# Designing a nanobody against a Parcubacteria response regulatory domain

A helical phenylalanine offers its ring to the binder at a site otherwise rich in aspartate and glutamate. It belongs to the target, a response regulatory domain-containing protein from the Parcubacteria group. All structures and outcomes here are a model's predictions, plausible but untested by experiment.

Target sequence: MAYQILLCEDEEFVARSYKRKLELEGFIVHHAHNGQEAIDMIFGSEKFDLVLMDLMMPLKTGFEVLTEVVDSDNESVKKVPIIVASNLGQIADIEEAKKLGAVDFVVKSNISLKELVLKIRQYLPQ

Starting nanobody: DVQLVESGGGLVQPGGSLRLSCAASESIAGIVYMAWYRQGPGEQRELVAVITRRRKTNYADSVKGRFTISRDNAKNMVYLLMSNLRPEDTAVYYCNRDALAPWGQGTQVTVSS

In silico complex, binder last:
Amino acid sequence: MAYQILLCEDEEFVARSYKRKLELEGFIVHHAHNGQEAIDMIFGSEKFDLVLMDLMMPLKTGFEVLTEVVDSDNESVKKVPIIVASNLGQIADIEEAKKLGAVDFVVKSNISLKELVLKIRQYLPQ
Amino acid sequence: DVQLVESGGGLVQPGGSLRLSCAASESIAGIVYMAWYRQGPGEQRELVAVITRRRKTNYADSVKGRFTISRDNAKNMVYLLMSNLRPEDTAVYYCNRDALAPWGQGTQVTVSS
Repeated sequence: MAYQILLCEDEEFVARSYKRKLELEGFIVHHAHNGQEAIDMIFGSEKFDLVLMDLMMPLKTGFEVLTEVVDSDNESVKKVPIIVASNLGQIADIEEAKKLGAVDFVVKSNISLKELVLKIRQYLPQ
Repeated sequence: DVQLVESGGGLVQPGGSLRLSCAASESIAGIVYMAWYRQGPGEQRELVAVITRRRKTNYADSVKGRFTISRDNAKNMVYLLMSNLRPEDTAVYYCNRDALAPWGQGTQVTVSS
């Protein structure tokens, strides 16, 4: 079965580009358009193998989404790896994301899709 | 929009203690997490401690065991209890709801021998 990726990205062109490229790599990609939709989908009935999450989103930031996950009693939700993918790359942003439970952080301008796919595969179950 | 005002800083000798306060203009009960940050002279702002709505905490490695963050939702207050202070803890300390929100003026902590 193909791995299920949740892409949390509010910019439609960026989301469409990432979704298309990940689908060509064999992933099933679901799209959350803002931080509240990300929370609703993460805690919903659909199970995901990995979350790729932007920090700057309407309604709730990626930091707030991370906090809702770490603050949850739902152990199956907390086991899902979350990679933060952001245009922001300051040390404080990286440290905050990791202290709130992100497994990794990538700066979108610094990473190719091939590199991102390799990084995603590192966190998927074998 | 919630306004946050930091206070409780001051001059203290090494090994001393201070309690910083963060007063909110509105209820913090619904705020998903609160955090303390600091910025030393010529340094980038760094995360010091976080506390979630359910009071789960996490700390920068440099302050673990010496600092304690707490929140009092009834008083709309967040605190940072700092003990065994060191000269390298000298900084302006800020409280915020995340690193992306606007910053207040902060409160100066100076640890000098």

Residues are numbered sequentially along each chain, not by an antibody scheme. The target's Phe63 meets binder Tyr33 from CDR1 and Asp98 and Leu100 from CDR3, while CDR2 reaches target Glu68, Asp71, Asp73 and Lys99. Every substitution is made in the binder, and each design is built on and compared with the incumbent, the best design so far.

1. Scoring Arg54→Tyr suggests poorer binding to the target. The arginine hydrogen-bonds with target Asp71 and forms a salt bridge with Asp73. Tyrosine cannot be placed reliably, but losing a positive charge beside these two acids is a plausible cost. The starting design remains the incumbent.

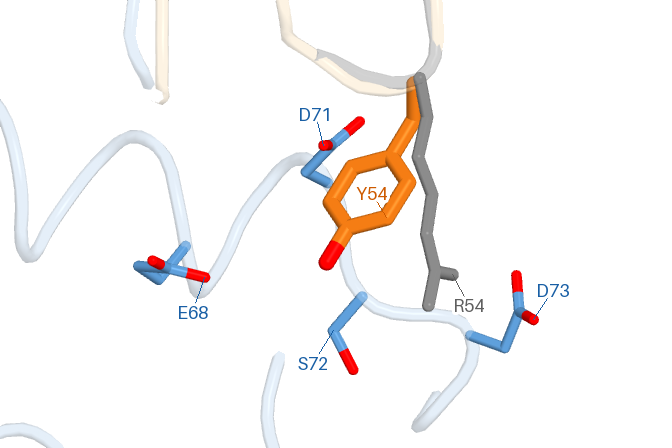
Arg54→Tyr, overlaid on the earlier pose, with the old side chain in gray, the new one in orange and target Glu68, Asp71, Ser72 and Asp73 in blue. Here and below, any dashes link polar atoms that lie close in one sampled model; the text counts only contacts that most of the models share.

2. The predicted affinity for Val32→Leu is essentially unaltered. Valine rests against target Thr67 and Glu68. The position of the longer leucine is uncertain, so the contacts do not explain the tie. Valine stays.

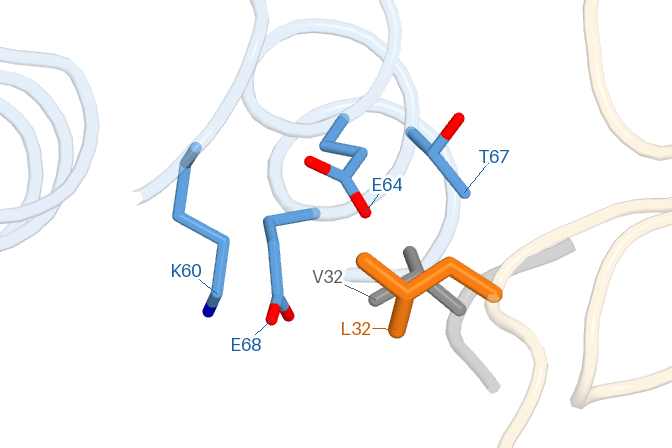
Val32→Leu beside target Glu64, Thr67 and Glu68.

3. When Leu100→Gly is applied, binding is expected to weaken. The binder's leucine covers a largely nonpolar patch formed by target Met56, Thr61 and Phe63. No dependable pose emerges, but glycine has no side chain and would presumably leave that patch bare. Leucine is retained.

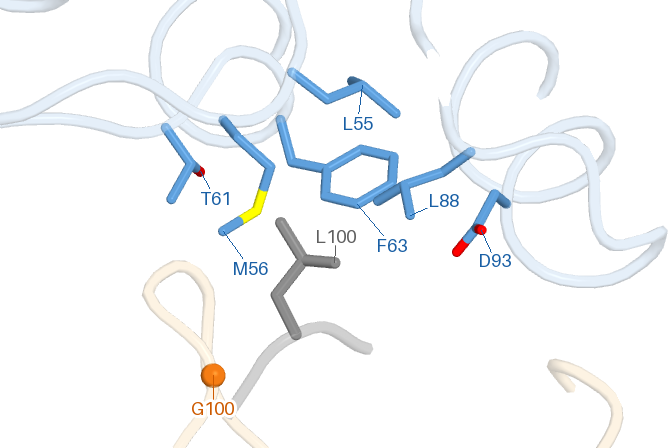
Leu100→Gly, overlaid on the earlier pose, near target Met56, Thr61 and Phe63.

4. Modelling Asn58→Thr suggests poorer binding. Asparagine lies against target Lys99 and hydrogen-bonds to its backbone. Threonine's placement is unresolved, although its shorter, branched side chain may be unable to make the same bond. The incumbent stands.

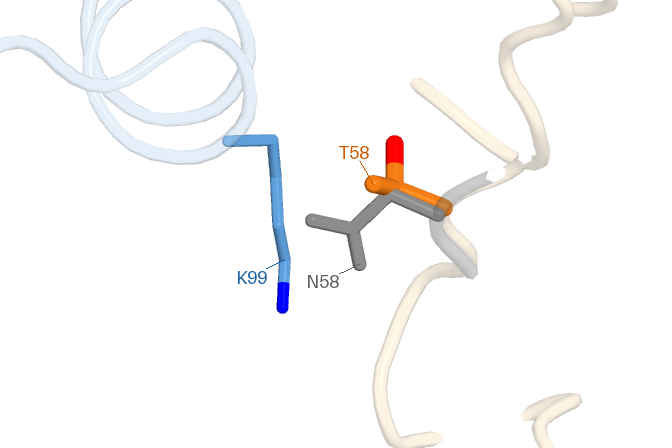
Asn58→Thr beside target Lys99.

5. The predicted affinity for Asp98→Ser is improved. Aspartate hydrogen-bonds to target Thr61 and leans on Phe63, but it also holds a negative charge close to Glu64. Serine only grazes target Phe63 and Glu96, while binder Val32 gains contact with Glu64. Relief of charge repulsion appears to outweigh the lost hydrogen bond. Ser98 is carried forward.

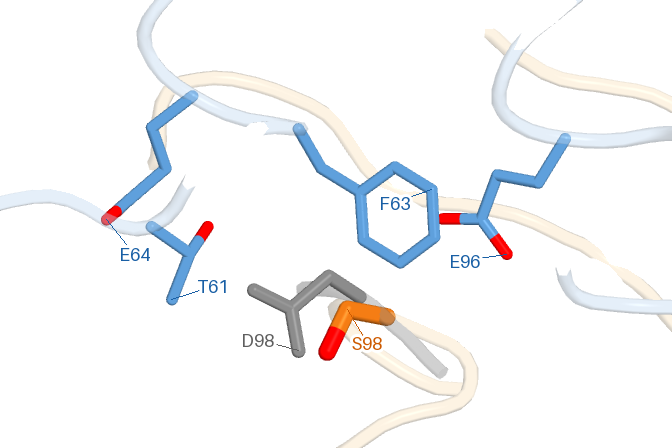
Asp98→Ser among target Thr61, Phe63, Glu64 and Glu96.

6. With Arg54→Asn, binding is expected to weaken greatly. Arginine engages target Asp71 and Asp73, and the model cannot say where asparagine would sit. Like tyrosine, asparagine can form hydrogen bonds but is neutral, which suggests that polarity alone does not satisfy this acidic stretch. The design is set aside.

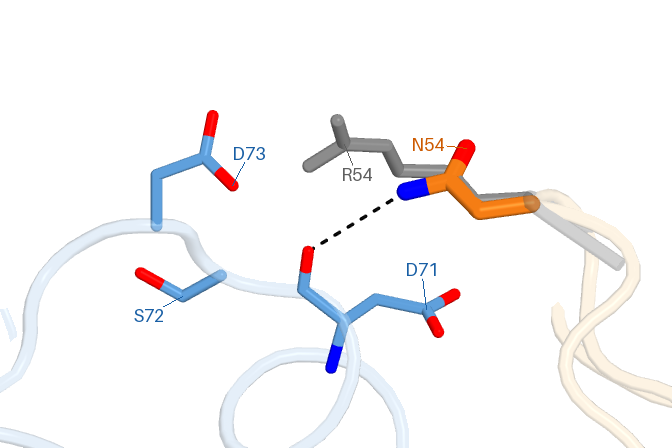
Arg54→Asn beside target Asp71, Ser72 and Asp73.

7. Scoring Tyr33→Ser suggests much poorer binding. Tyrosine spans target Phe63, Thr67, Glu96 and Leu100 and hydrogen-bonds to Glu96. The variant's geometry is uncertain, but serine keeps a hydroxyl while giving up the ring, so lost packing is the likely cause. The incumbent is kept.

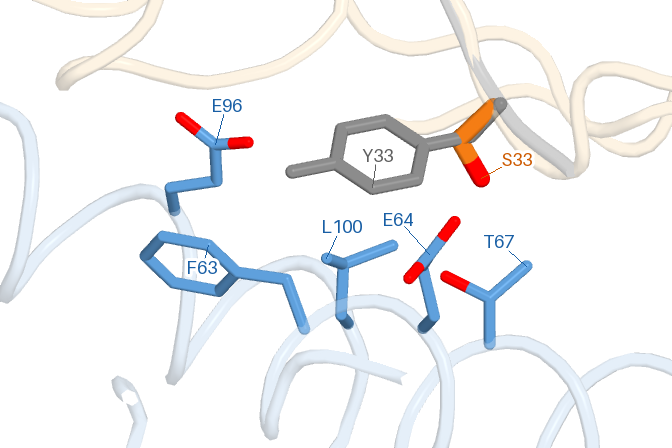
Tyr33→Ser, overlaid on the earlier pose, among target Phe63, Thr67, Glu96 and Leu100.

8. The predicted affinity for Val32→His + Arg54→Lys + Asn58→Trp is severely compromised. In the incumbent, valine meets target Glu64 and Thr67, arginine meets Asp71 and Asp73, and asparagine bonds to the Lys99 backbone. Bulky tryptophan may disrupt that last contact, but with three substitutions and no trustworthy pose, the loss cannot be assigned. The design is dropped.

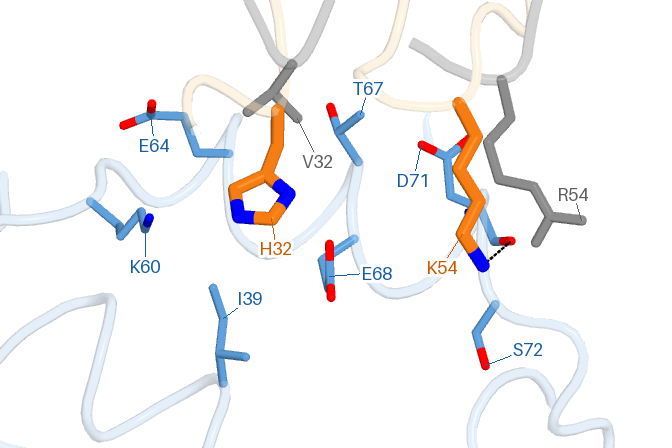
Val32→His and Arg54→Lys near target Glu64, Thr67, Glu68 and Asp71.

9. When Thr52→Lys + Arg53→Ser + Lys56→Tyr is applied, binding is expected to weaken sharply. The original residues supply, respectively, a hydrogen bond to target Asp71, a salt bridge with Glu68 and a hydrogen bond to the Val70 backbone. The new contacts are unknown, though this much change probably dismantles the polar network of CDR2. All three originals stay.

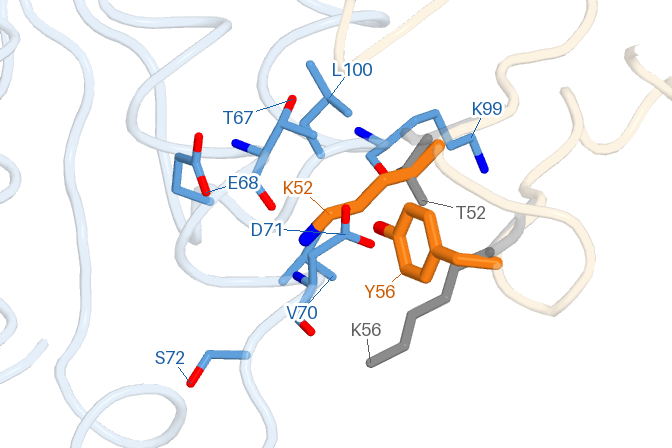
Thr52→Lys and Lys56→Tyr, overlaid on the earlier pose, near target Thr67, Val70 and Asp71.

10. Scoring Val32→Ser + Tyr33→Phe + Arg54→Lys suggests better binding. Serine still touches target Thr67 but leaves Glu64. Phenylalanine preserves the ring's packing while losing the hydrogen bond to target Glu96, and lysine keeps the bonds with Asp71 without the salt bridge to Asp73. Elsewhere, binder Tyr37 gains contact with target Ala92, and binder Leu47 parts from Glu96. These contacts do not readily explain the gain, and no single substitution can claim it. They do imply that the lost hydrogen bond and salt bridge are dispensable here, where a ring and a positive charge remain. All three substitutions enter the incumbent.

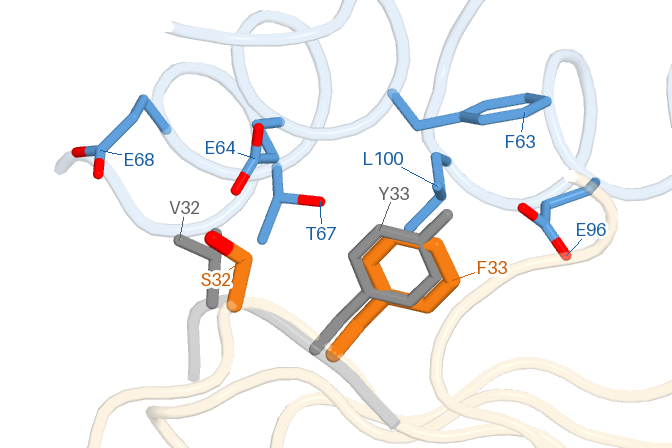
Tyr33→Phe and Val32→Ser among target Phe63, Glu64, Thr67, Glu96 and Leu100.

11. The predicted affinity for Asn58→Phe is compromised. Phenylalanine still lies against target Lys99, and binder Leu47 regains contact with target Glu96, but the hydrogen bond to the Lys99 backbone disappears. Together with the threonine result, this suggests that packing cannot replace a well-placed amide. Asn58 stays.

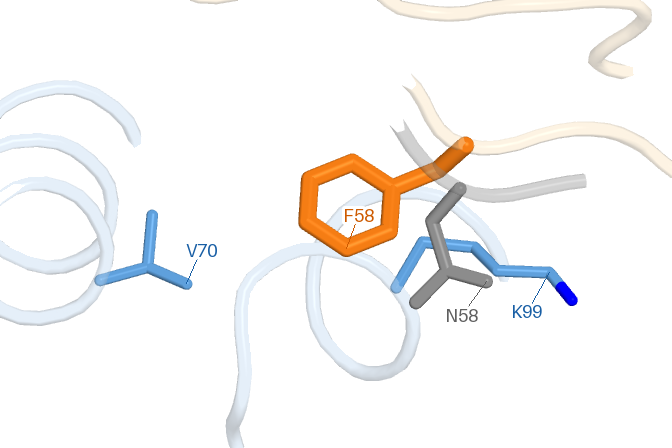
Asn58→Phe beside target Val70 and Lys99.

12. With Ala99→Ser, binding is expected to strengthen greatly. Alanine touches target Ala92 and hydrogen-bonds through its own backbone to Glu96. Serine keeps both interactions and adds side-chain hydrogen bonds to target Asp93 and Glu96. The likely reason for the gain is that a hydroxyl engages these carboxylates with very little extra bulk. This design becomes the incumbent.

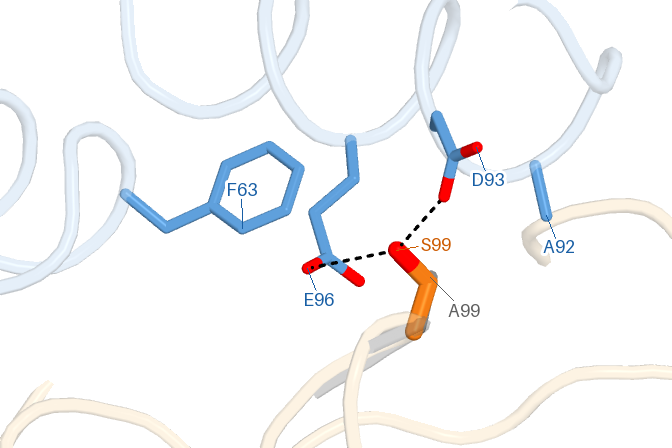
Ala99→Ser among target Phe63, Ala92, Asp93 and Glu96.

13. Modelling Ser32→Ala + Ser98→Lys + Leu100→Phe suggests much poorer binding. In the incumbent, Ser32 touches target Thr67, Ser98 brushes Phe63 and Glu96, and the leucine covers Met56, Thr61 and Phe63. Two larger side chains may crowd the region around Phe63, but no reliable structure supports a specific explanation. The design is discarded.

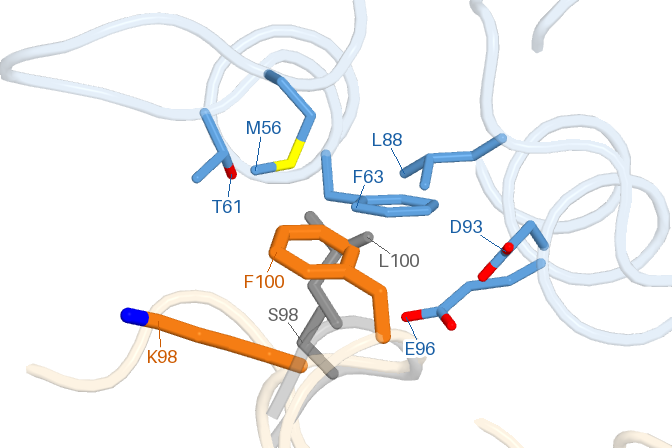
Leu100→Phe and Ser98→Lys near target Met56, Thr61, Phe63 and Glu96.

14. The predicted affinity for Thr52→Ser + Tyr59→Leu + Leu100→Tyr is severely compromised. Threonine fits against target Thr67 and Asp71, and binder Tyr59 bonds through its backbone to target Lys99. The new arrangement is unresolved. Serine may lose some packing, and tyrosine may fit poorly where leucine meets target Met56 and Phe63, but the effects cannot be separated. The incumbent holds.

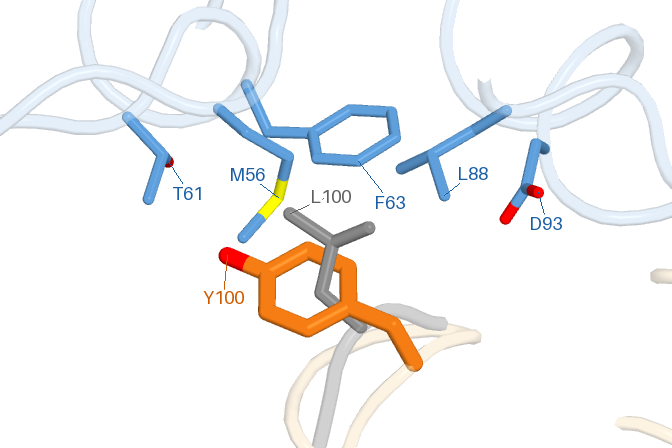
Leu100→Tyr near target Met56, Thr61, Phe63 and Leu88.

15. When Thr52→Ala + Ser98→Val + Leu100→Trp is applied, binding is expected to weaken greatly. Alanine lacks the hydroxyl with which threonine bonds to target Asp71, while valine and tryptophan add bulk near target Phe63. Either change could be costly, and the pose is too uncertain to decide between them. None is carried forward.

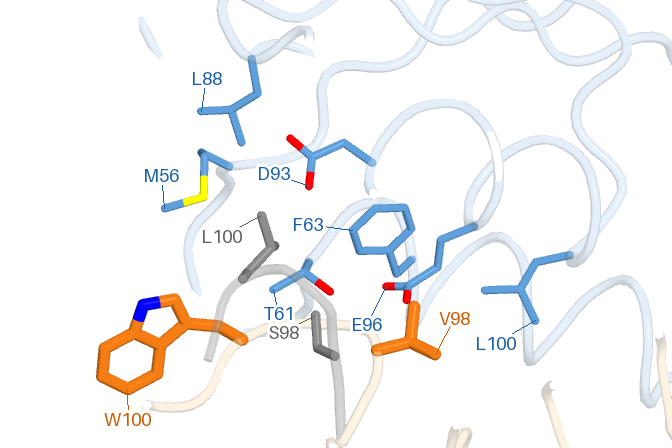
Leu100→Trp and Ser98→Val, overlaid on the earlier pose, near target Met56, Thr61, Phe63 and Glu96.

16. Scoring Lys56→His suggests roughly unchanged binding. Lysine hydrogen-bonds to the backbone of target Val70 and touches Asp71, but sits near the like charge of Lys78. Histidine rests against Val70 and Asp71, bonds to Asp71 instead and avoids that repulsion. The gains and losses appear to cancel, and Lys56 is retained.

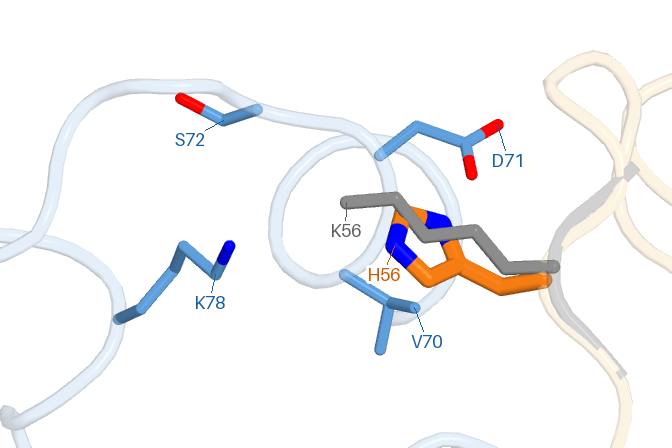
Lys56→His among target Val70, Asp71, Ser72 and Lys78.

17. The predicted affinity for Thr52→Pro + Asn58→Asp + Ser99→Arg is severely compromised. The replaced residues hydrogen-bond, in turn, to target Asp71, the Lys99 backbone, and Asp93 with Glu96. Without a credible pose, only chemistry offers reasons: proline and aspartate lack side-chain hydrogen-bond donors, and arginine may be too large for serine's niche. The incumbent is unchanged.

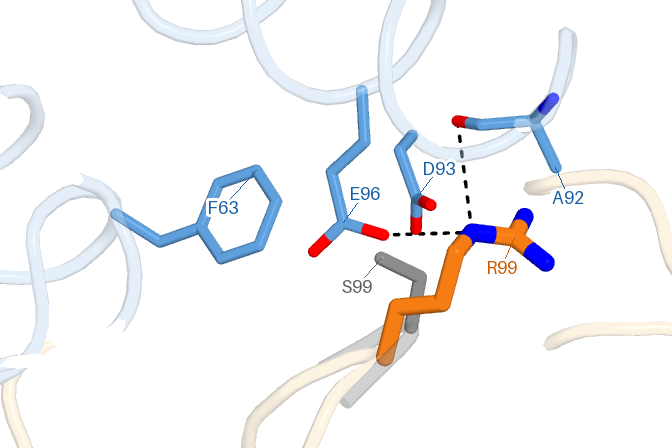
Ser99→Arg among target Phe63, Ala92, Asp93 and Glu96.

18. With Val50→Arg + Arg53→Tyr + Ser99→Lys, binding is expected to weaken sharply. Valine only skims target Lys99 and Leu100, binder Arg53 pairs with target Glu68, and serine bonds to Asp93 and Glu96. The replacements cannot be located with confidence. Possible costs include repulsion from target Lys99, the lost salt bridge and the missing serine hydroxyl. The design is not adopted.

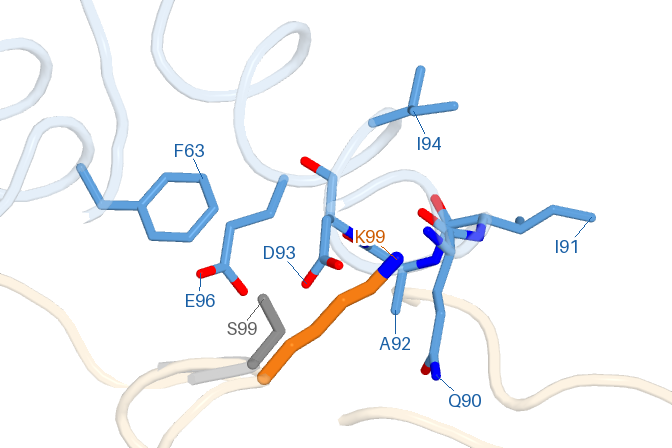
Ser99→Lys, overlaid on the earlier pose, near target Ala92, Asp93 and Glu96.

The best design overall is design 12, which carries Val32→Ser + Tyr33→Phe + Arg54→Lys + Asp98→Ser + Ala99→Ser. It is predicted to bind far better than the starting nanobody, and its interface is modelled with confidence.

Final nanobody: DVQLVESGGGLVQPGGSLRLSCAASESIAGISFMAWYRQGPGEQRELVAVITRKRKTNYADSVKGRFTISRDNAKNMVYLLMSNLRPEDTAVYYCNRSSLAPWGQGTQVTVSS

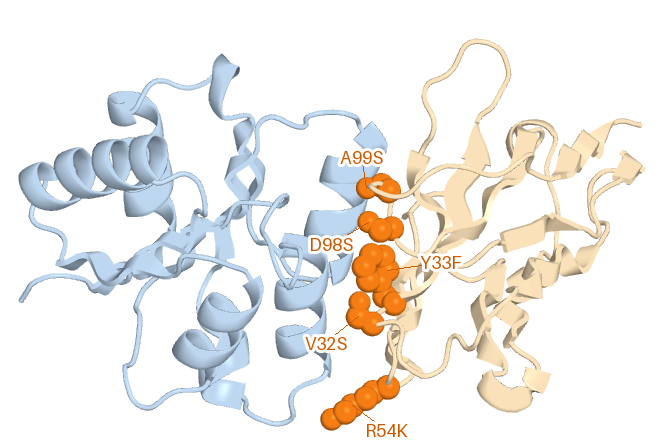
The whole final complex, with the target in pale blue, the binder in pale orange and the side chains that differ from the start as orange spheres.

Against this target, the predictions favor nonpolar packing around Phe63, bordered by compact hydrogen-bond donors. Binder position 33 suits an aromatic ring, which need not carry a hydroxyl. Binder position 100 suits leucine: glycine does worse, and every design with an aromatic residue there fares much worse, although always alongside other substitutions. The clearest individual gains come from serine at binder position 99, bonding to target Asp93 and Glu96, and serine at 98, replacing an acid near target Glu64.

In CDR2, the predictions favor a positive residue at 54, facing target Asp71, and asparagine at 58, reaching the backbone of target Lys99. Binder Thr52 and Arg53 also appear worth keeping, though they are changed only in combinations. Positions 32 and 56 tolerate some variation. Framework residues Tyr37, Gln44, Leu47 and Asp61 extend the interface along the target from Ile91 to Lys99, but their preferences are untested. The changes to avoid, on these predictions, are stripping the side chain down at binder position 33 or 100, neutralizing 54, replacing the amide at 58, restoring aspartate at 98 and, more tentatively, adding bulk at 98 through 100.